User: A phenylalanine on a helix, in the company of other aromatic rings and several arginines, marks this site on holo-[acyl-carrier-protein] synthase from Alphaproteobacteria.

The target sequence: MILGIGQDVCDATRIRSTINRFGARFTHRIYTQNERNKCEARRNKVDCYARRFAAKEACSKALGVGFRKGVFFKDIEVVNISTGKPTLKLSGGALLRLQSLCPSGLNPSIELSITDDRRLAFAIVIVSGIEKSFS

The starting minibinder, 66 residues long: KLSKEEVAEILMEKYAPEVKEYFGDGRMFIHYMVWLWKNDPEAREEIKKYFKEKGKDEVIEVLEEL

A model of the two together, with the target as the first chain:
């Protein structure tokens, strides 16, 4: 069952200007070390950061609280699986909120899709409850 | 005094266009501006100067509630 949905559009030129002005003060405040390591290794690091910005915003909307009630930017981490597909790893207040949305008897599931068009990064996040296995 | 979350809520509700002009769209930029105000004195003075020049002292007044 769908428990929440969120989407966001991030203008990479705004991310570029913010990184140019604040550098590590911005990237270390917003992104995890794993995310920074990933983006700094990319040819187009700004697009990498913009995609992750959009994903975090979309996730916070899907959780229904934005960045309120103990949900922080780094609690929503974009990670890539072995195929290169981006996924989300939630911790702290974001994980607690995800668990509180999910009814008893269901396992929470979160799905992420990201696409780019020119300077814009688009993200959609779907939060679902999935039936537990019977054993 | 107001918490960082309370100031961010007021900015999101009343002054989102002003923050969007300064940084960009998104709740994360609002929270980042609040954090800068609290933790970076040089950024604080730049934020004050920007909003005074734009005639938007109300944004400064909200941030001063921290």
């Amino acid at each position: 069952m769908i428990l929440g949905i969120g989407q966001d559009v991030c203008d990479a030129t705004r991310i570029r200007s913010t990184i140019n002005r604040f550098g590590a003060r911005f990237t270390h405040r917003i992104y995890t070390q794993n995310e920074r390591n990933k983006c700094e290794a990319r040819r187009n690091k700004v697009d990498c950061y913009a995609r992750r910005f959009a994903a975090k915003e979309a996730c916070s909307k899907a959780l229904g609280v934005g960045f309120r009630k103990g949900v922080f930017f780094k609690d929503i981490e974009v990670v890539n699986i072995s195929t290169g597909k981006p996924t989300l790893k939630l911790s702290g207040g974001a994980l607690l909120r995800l668990q509180s949305l999910c009814p008893s008897g269901l396992n929470p599931s979160i799905e992420l899709s990201i696409t780019d068009d020119r300077r814009l990064a688009f993200a959609i996040v779907i939060v679902s409850g999935i039936e537990k296995s019977f054993s | 005094k107001l918490s960082k979350e309370e100031v961010a809520e007021i900015l999101m509700e009343k002054y989102a266009p002003e923050v969007k002009e300064y940084f960009g769209d998104g709740r994360m930029f609002i929270h980042y501006m609040v954090w800068l105000w609290k933790n970076d004195p040089e950024a604080r003075e730049e934020i004050k100067k920007y909003f005074k020049e734009k005639g938007k002292d109300e944004v400064i007044e909200v941030l001063e509630e921290l």

How do they meet?

Advisor: That residue, target Phe53, touches Met28 and Phe29 on the binder's second helix, while binder acids pair with target arginines. All structures and binding changes here are computed predictions, not observations.

User: What does the first round, binder glycine 26 to tyrosine, do?

Advisor: It ranks far lower than the start. This loop glycine only grazes target Glu57, and tyrosine yields no reliable bound structure. The loop may lack room for a ring.

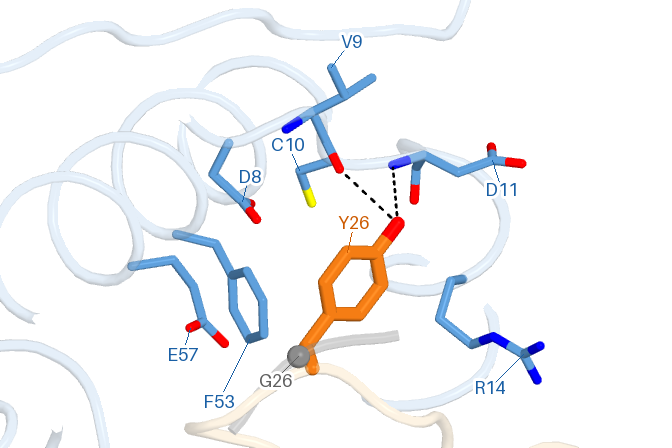
Glycine 26 to tyrosine near target Phe53 and Glu57, with the old residue gray, the new orange and the target's residues blue. The close-ups each come from a single predicted structure, whose polar contacts are dashed; the text goes by what most predictions agree on, which may be fewer bonds.

User: And methionine 28 to phenylalanine?

Advisor: Binding is predicted to weaken greatly. Methionine nestles against target Ile30, Phe53, Lys56, Glu57, Phe67 and Phe73, and its backbone hydrogen-bonds to Glu57. With phenylalanine the binder cannot be placed confidently, perhaps because this pocket needs a flexible chain.

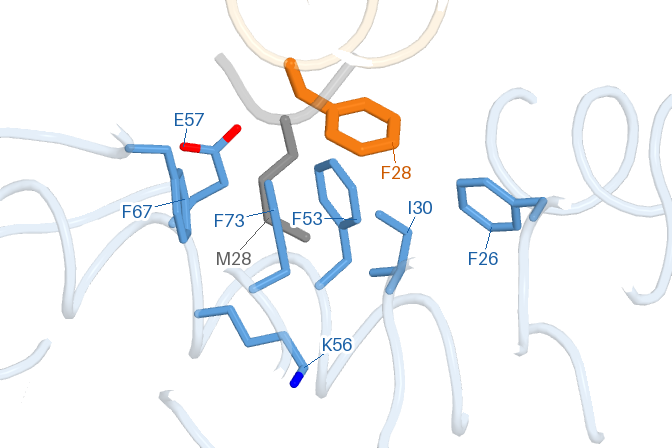
Methionine 28 to phenylalanine among target Phe53, Phe67 and Phe73.

User: What about glutamate 21 to tryptophan?

Advisor: It ranks lower. In the first helix, binder Glu21 and Lys20 both lose backbone hydrogen bonds to target Arg14, which the tryptophan merely brushes.

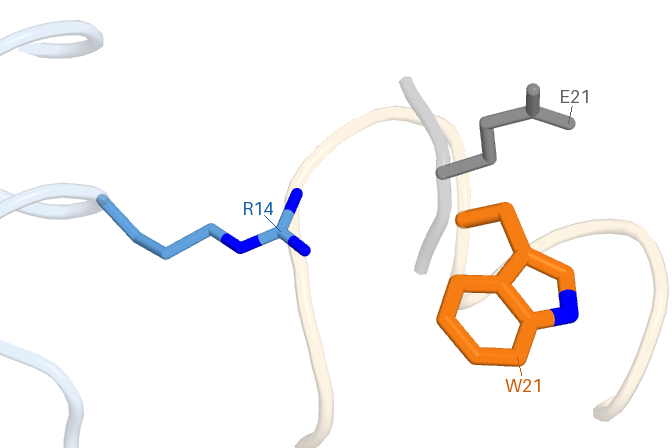
Glutamate 21 to tryptophan beside target Arg14.

User: Phenylalanine 29 to aspartate, together with tyrosine 32 to phenylalanine?

Advisor: The pair ranks far lower, with no dependable complex. Binder Phe29 lies against target Ile15, Thr18, Phe26 and Phe53, while binder Tyr32 hydrogen-bonds to the backbone of target Arg25 and Phe26. Burying a charge or removing the hydroxyl could be responsible.

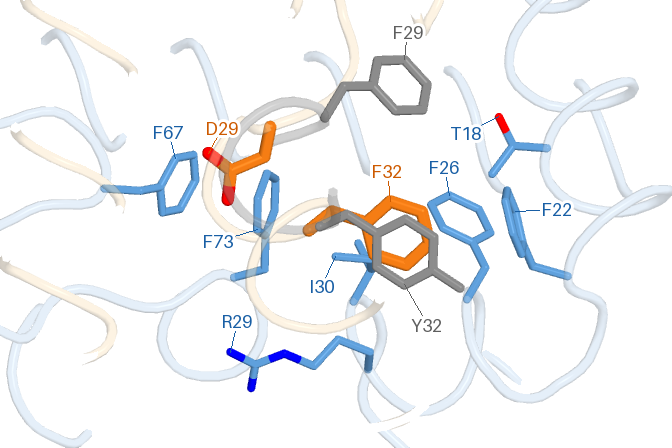
Phenylalanine 29 to aspartate and tyrosine 32 to phenylalanine, with target Thr18, Phe22 and Phe26.

User: How does glycine 24 to tryptophan fare?

Advisor: It is predicted to bind much more weakly. This loop glycine lightly touches target Arg14, and the replacement leaves the binder's placement uncertain, suggesting a turn that cannot take bulk.

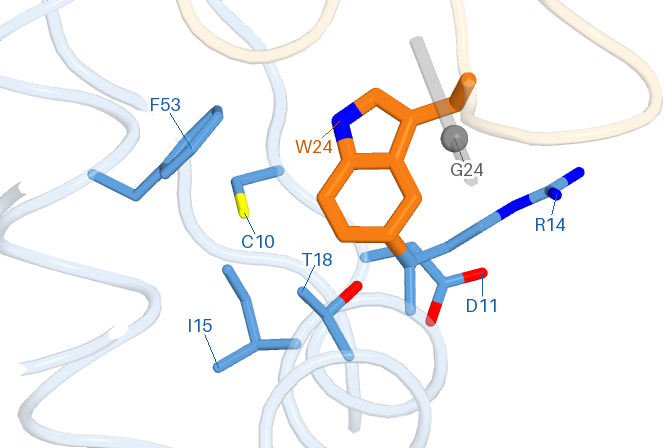
Glycine 24 to tryptophan near target Arg14, Ile15 and Thr18.

User: Methionine 28 to tyrosine?

Advisor: It ranks far lower, so the start remains the current lead. As with phenylalanine, no credible arrangement replaces methionine's packing, so rigid rings seem ill suited here.

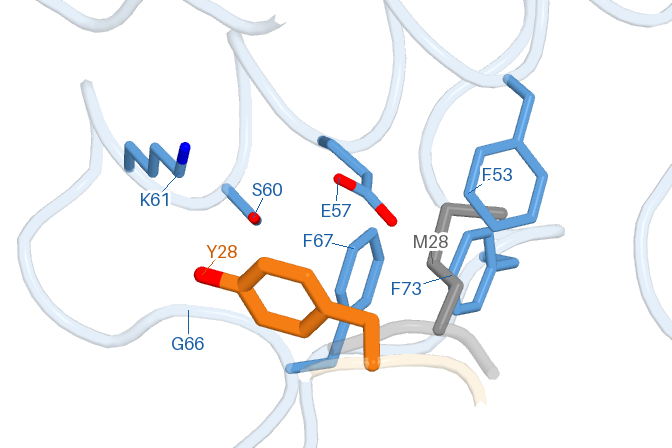
Methionine 28 to tyrosine with target Phe53, Glu57 and Phe67.

User: Phenylalanine 29 to tryptophan?

Advisor: This ranks higher and becomes the current lead. Tryptophan keeps target Ile15, Thr18, Phe26 and Phe53 and also reaches Arg14. The larger ring probably fills this hollow better, although binder Glu9 stops packing against target Arg68, and binder Tyr32 leaves target Phe22.

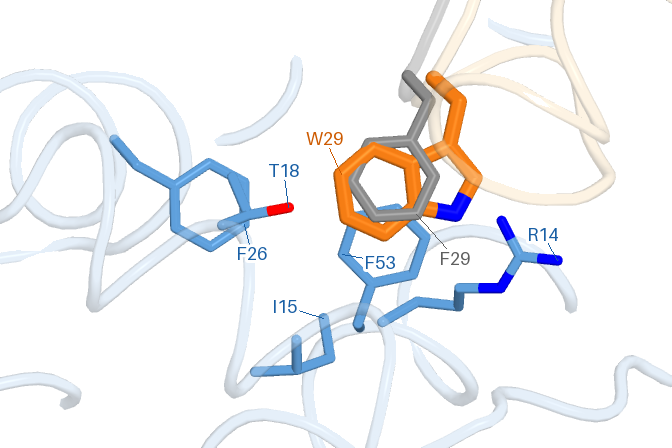
Phenylalanine 29 to tryptophan among target Arg14, Ile15, Thr18, Phe26 and Phe53.

User: With Trp29 in place, what does glycine 24 to tryptophan do?

Advisor: It is predicted to weaken binding sharply. Glycine's light touch on target Arg14 again gives way to an unreliable complex.

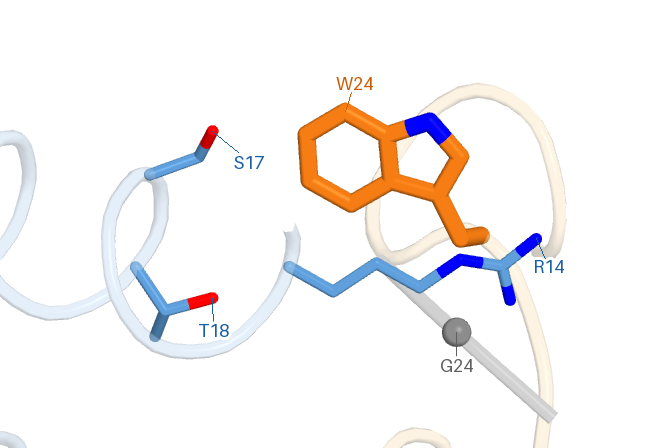
Glycine 24 to tryptophan beside target Arg14, Ser17 and Thr18.

User: Lysine 4 to tyrosine?

Advisor: That ranks lower. Lysine, in the first helix, has no steady partner, and tyrosine only skims target Arg29. Binder Met28 gains target Ile30, but binder Glu21 loses its backbone bond to target Arg14, which may matter more.

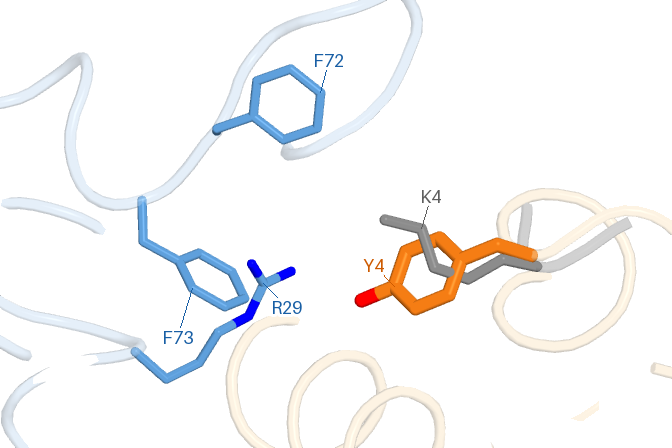
Lysine 4 to tyrosine near target Arg29, Phe72 and Phe73.

User: And glutamate 21 to tryptophan on the current lead?

Advisor: It ranks far lower. Tryptophan finds no lasting contact, and the backbone bonds from binder positions 20 and 21 to target Arg14 disappear, as does binder Tyr22's hydrogen bond to target Arg21. New packing of binder Ala43 against target Phe22 apparently cannot compensate.

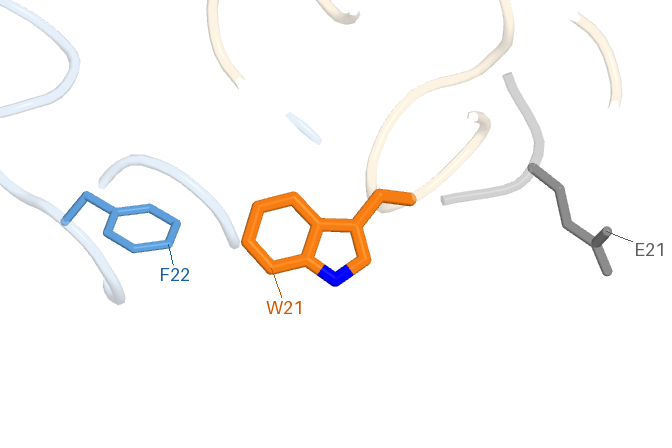
Glutamate 21 to tryptophan with target Phe22, the old binder overlaid on the new pose.

User: Lysine 20 to glutamate?

Advisor: The prediction is weaker binding. Either residue bonds to target Arg14 through its backbone, so the contacts do not explain the drop.

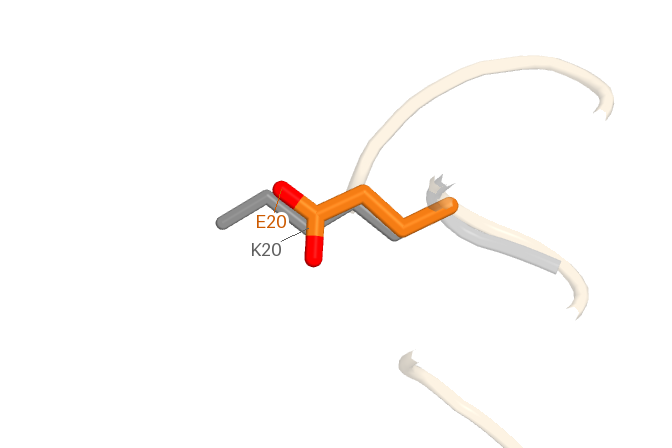
Lysine 20 to glutamate, with no target residue close enough to draw.

User: What happens with tyrosine 32 to tryptophan?

Advisor: It is predicted to bind more tightly and is carried forward. In the Trp29 design, tyrosine rests on target Phe26 and Arg29; tryptophan adds Thr18, Phe22 and Arg25. Its broad face plausibly suits both aromatic rings and arginine stems. The gain comes despite lost hydrogen bonds to target Lys69 and Arg21, and binder Phe23 parting from target Phe22.

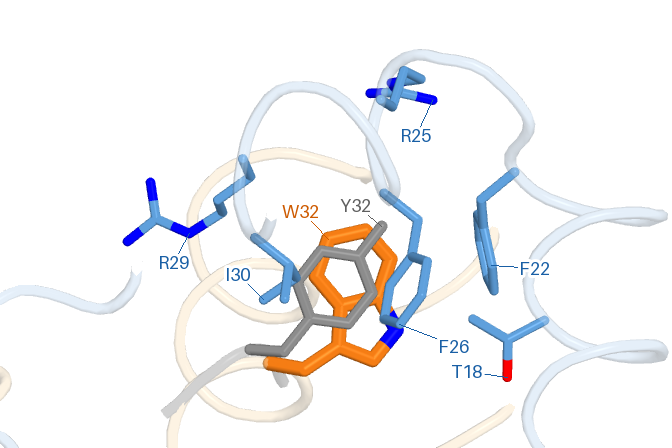
Tyrosine 32 to tryptophan among target Thr18, Phe22, Arg25, Phe26 and Arg29.

User: Tryptophan 29 to histidine?

Advisor: This round ranks far lower. Tryptophan spans the hollow from target Arg14 to Phe53, whereas histidine gives no trustworthy complex. It is probably too small and polar.

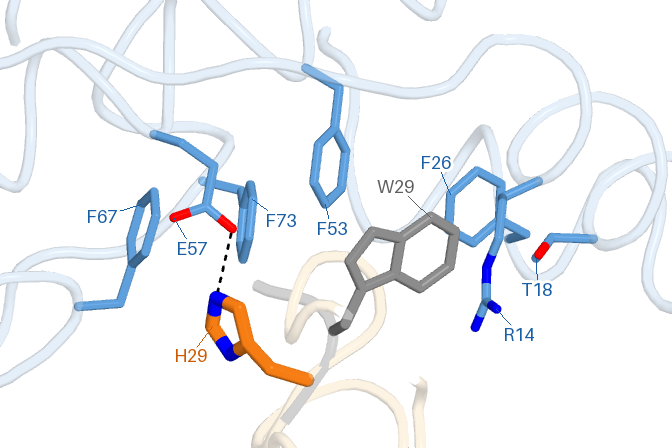
Tryptophan 29 to histidine near target Arg14, Phe26 and Phe53.

User: Methionine 28 to valine plus tryptophan 32 to valine?

Advisor: Together they are predicted to weaken binding greatly, and the binder has no settled position. Valines likely fall short of target Phe67 and Phe22, which the old side chains reach, and they suit helices poorly. Neither can be blamed alone.

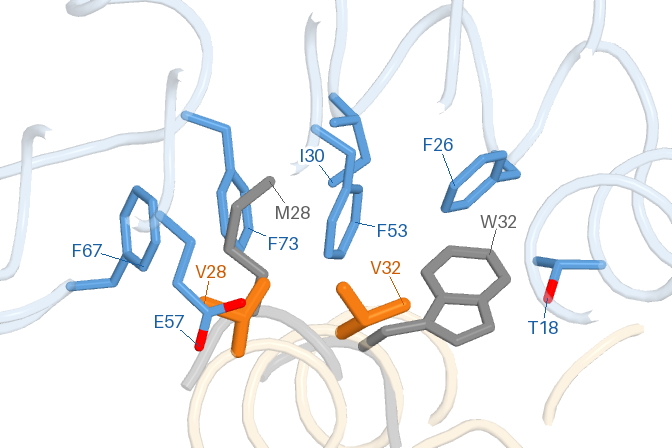
Methionine 28 to valine and tryptophan 32 to valine, with target Phe26, Phe53 and Phe67.

User: Tyrosine 22 to isoleucine with glutamate 42 to phenylalanine?

Advisor: The design ranks far lower. Binder position 22 goes from grazing target Arg14 to a backbone bond with it, while position 42, in the third helix, trades a faint touch on target Arg21 for one on Arg25. Binder His31 loses a hydrogen bond to the backbone of target Phe67, but binder Met28 and Trp32 gain contacts, leaving so large a drop unexplained.

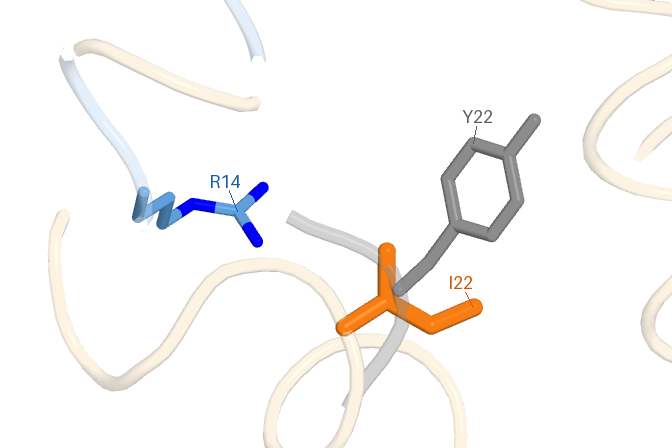
Tyrosine 22 to isoleucine beside target Arg14.

User: Lysine 20 to alanine with aspartate 25 to proline?

Advisor: The pair ranks higher and becomes the current lead. Alanine keeps the backbone bond to target Arg14. Proline makes no steady contact but removes a negative charge near target Asp8. Less repulsion or a stiffer loop could help, though neither replacement is tested alone.

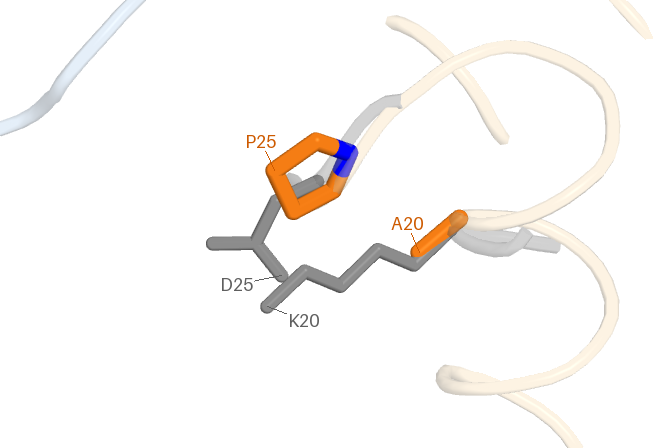
Lysine 20 to alanine and aspartate 25 to proline, with no target residue near enough to show.

User: Leucine 36 to tryptophan?

Advisor: Predicted binding is much weaker, so leucine stays. Both residues meet target Phe22 from the second helix, but binder Trp32, Asp40 and Ala43 lose their packing against target Thr18, Arg25 and Phe22, respectively. The extra bulk may displace them.

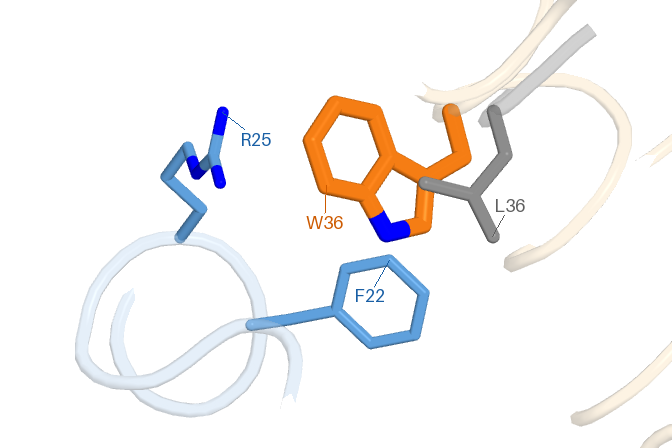
Leucine 36 to tryptophan beside target Phe22 and Arg25.

User: Which design is best overall?

Advisor: The one combining lysine 20 to alanine, aspartate 25 to proline, phenylalanine 29 to tryptophan and tyrosine 32 to tryptophan. It ranks far higher than the start, with a confidently predicted interface.

Its sequence: KLSKEEVAEILMEKYAPEVAEYFGPGRMWIHWMVWLWKNDPEAREEIKKYFKEKGKDEVIEVLEEL

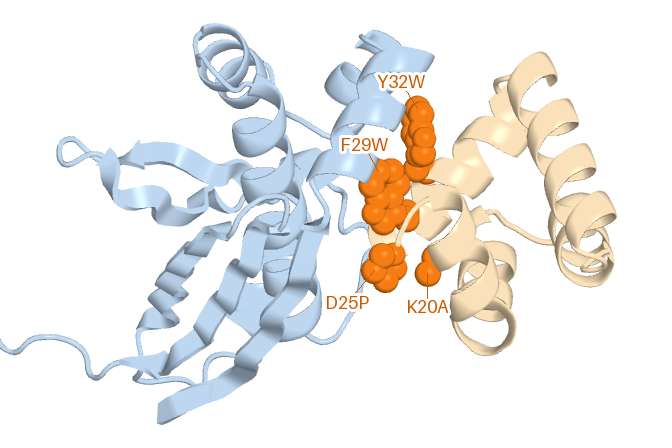
The whole final complex, with the target pale blue, the binder pale orange and side chains that differ from the start as orange spheres.

User: What does this target want from a binder?

Advisor: The predictions favor a helix carrying flexible Met28 into the pocket by target Phe53, Phe67 and Phe73, with broad Trp29 and Trp32 covering the surface around target Thr18 and Phe26. Around that core, the best design offers backbone hydrogen bonds from positions 20, 21 and 23 to target Arg14, and its Glu9, Asp40 and Glu46 pair with target Arg68, Arg25 and Arg21, respectively.

In the binder, the predictions also favor Ala20 together with Pro25, glycines at 24 and 26, and leucine at 36. They disfavor rings at 28, small polar residues at 29, glutamate at 20, and bulky aromatics at 4, 21, 24, 26 or 36.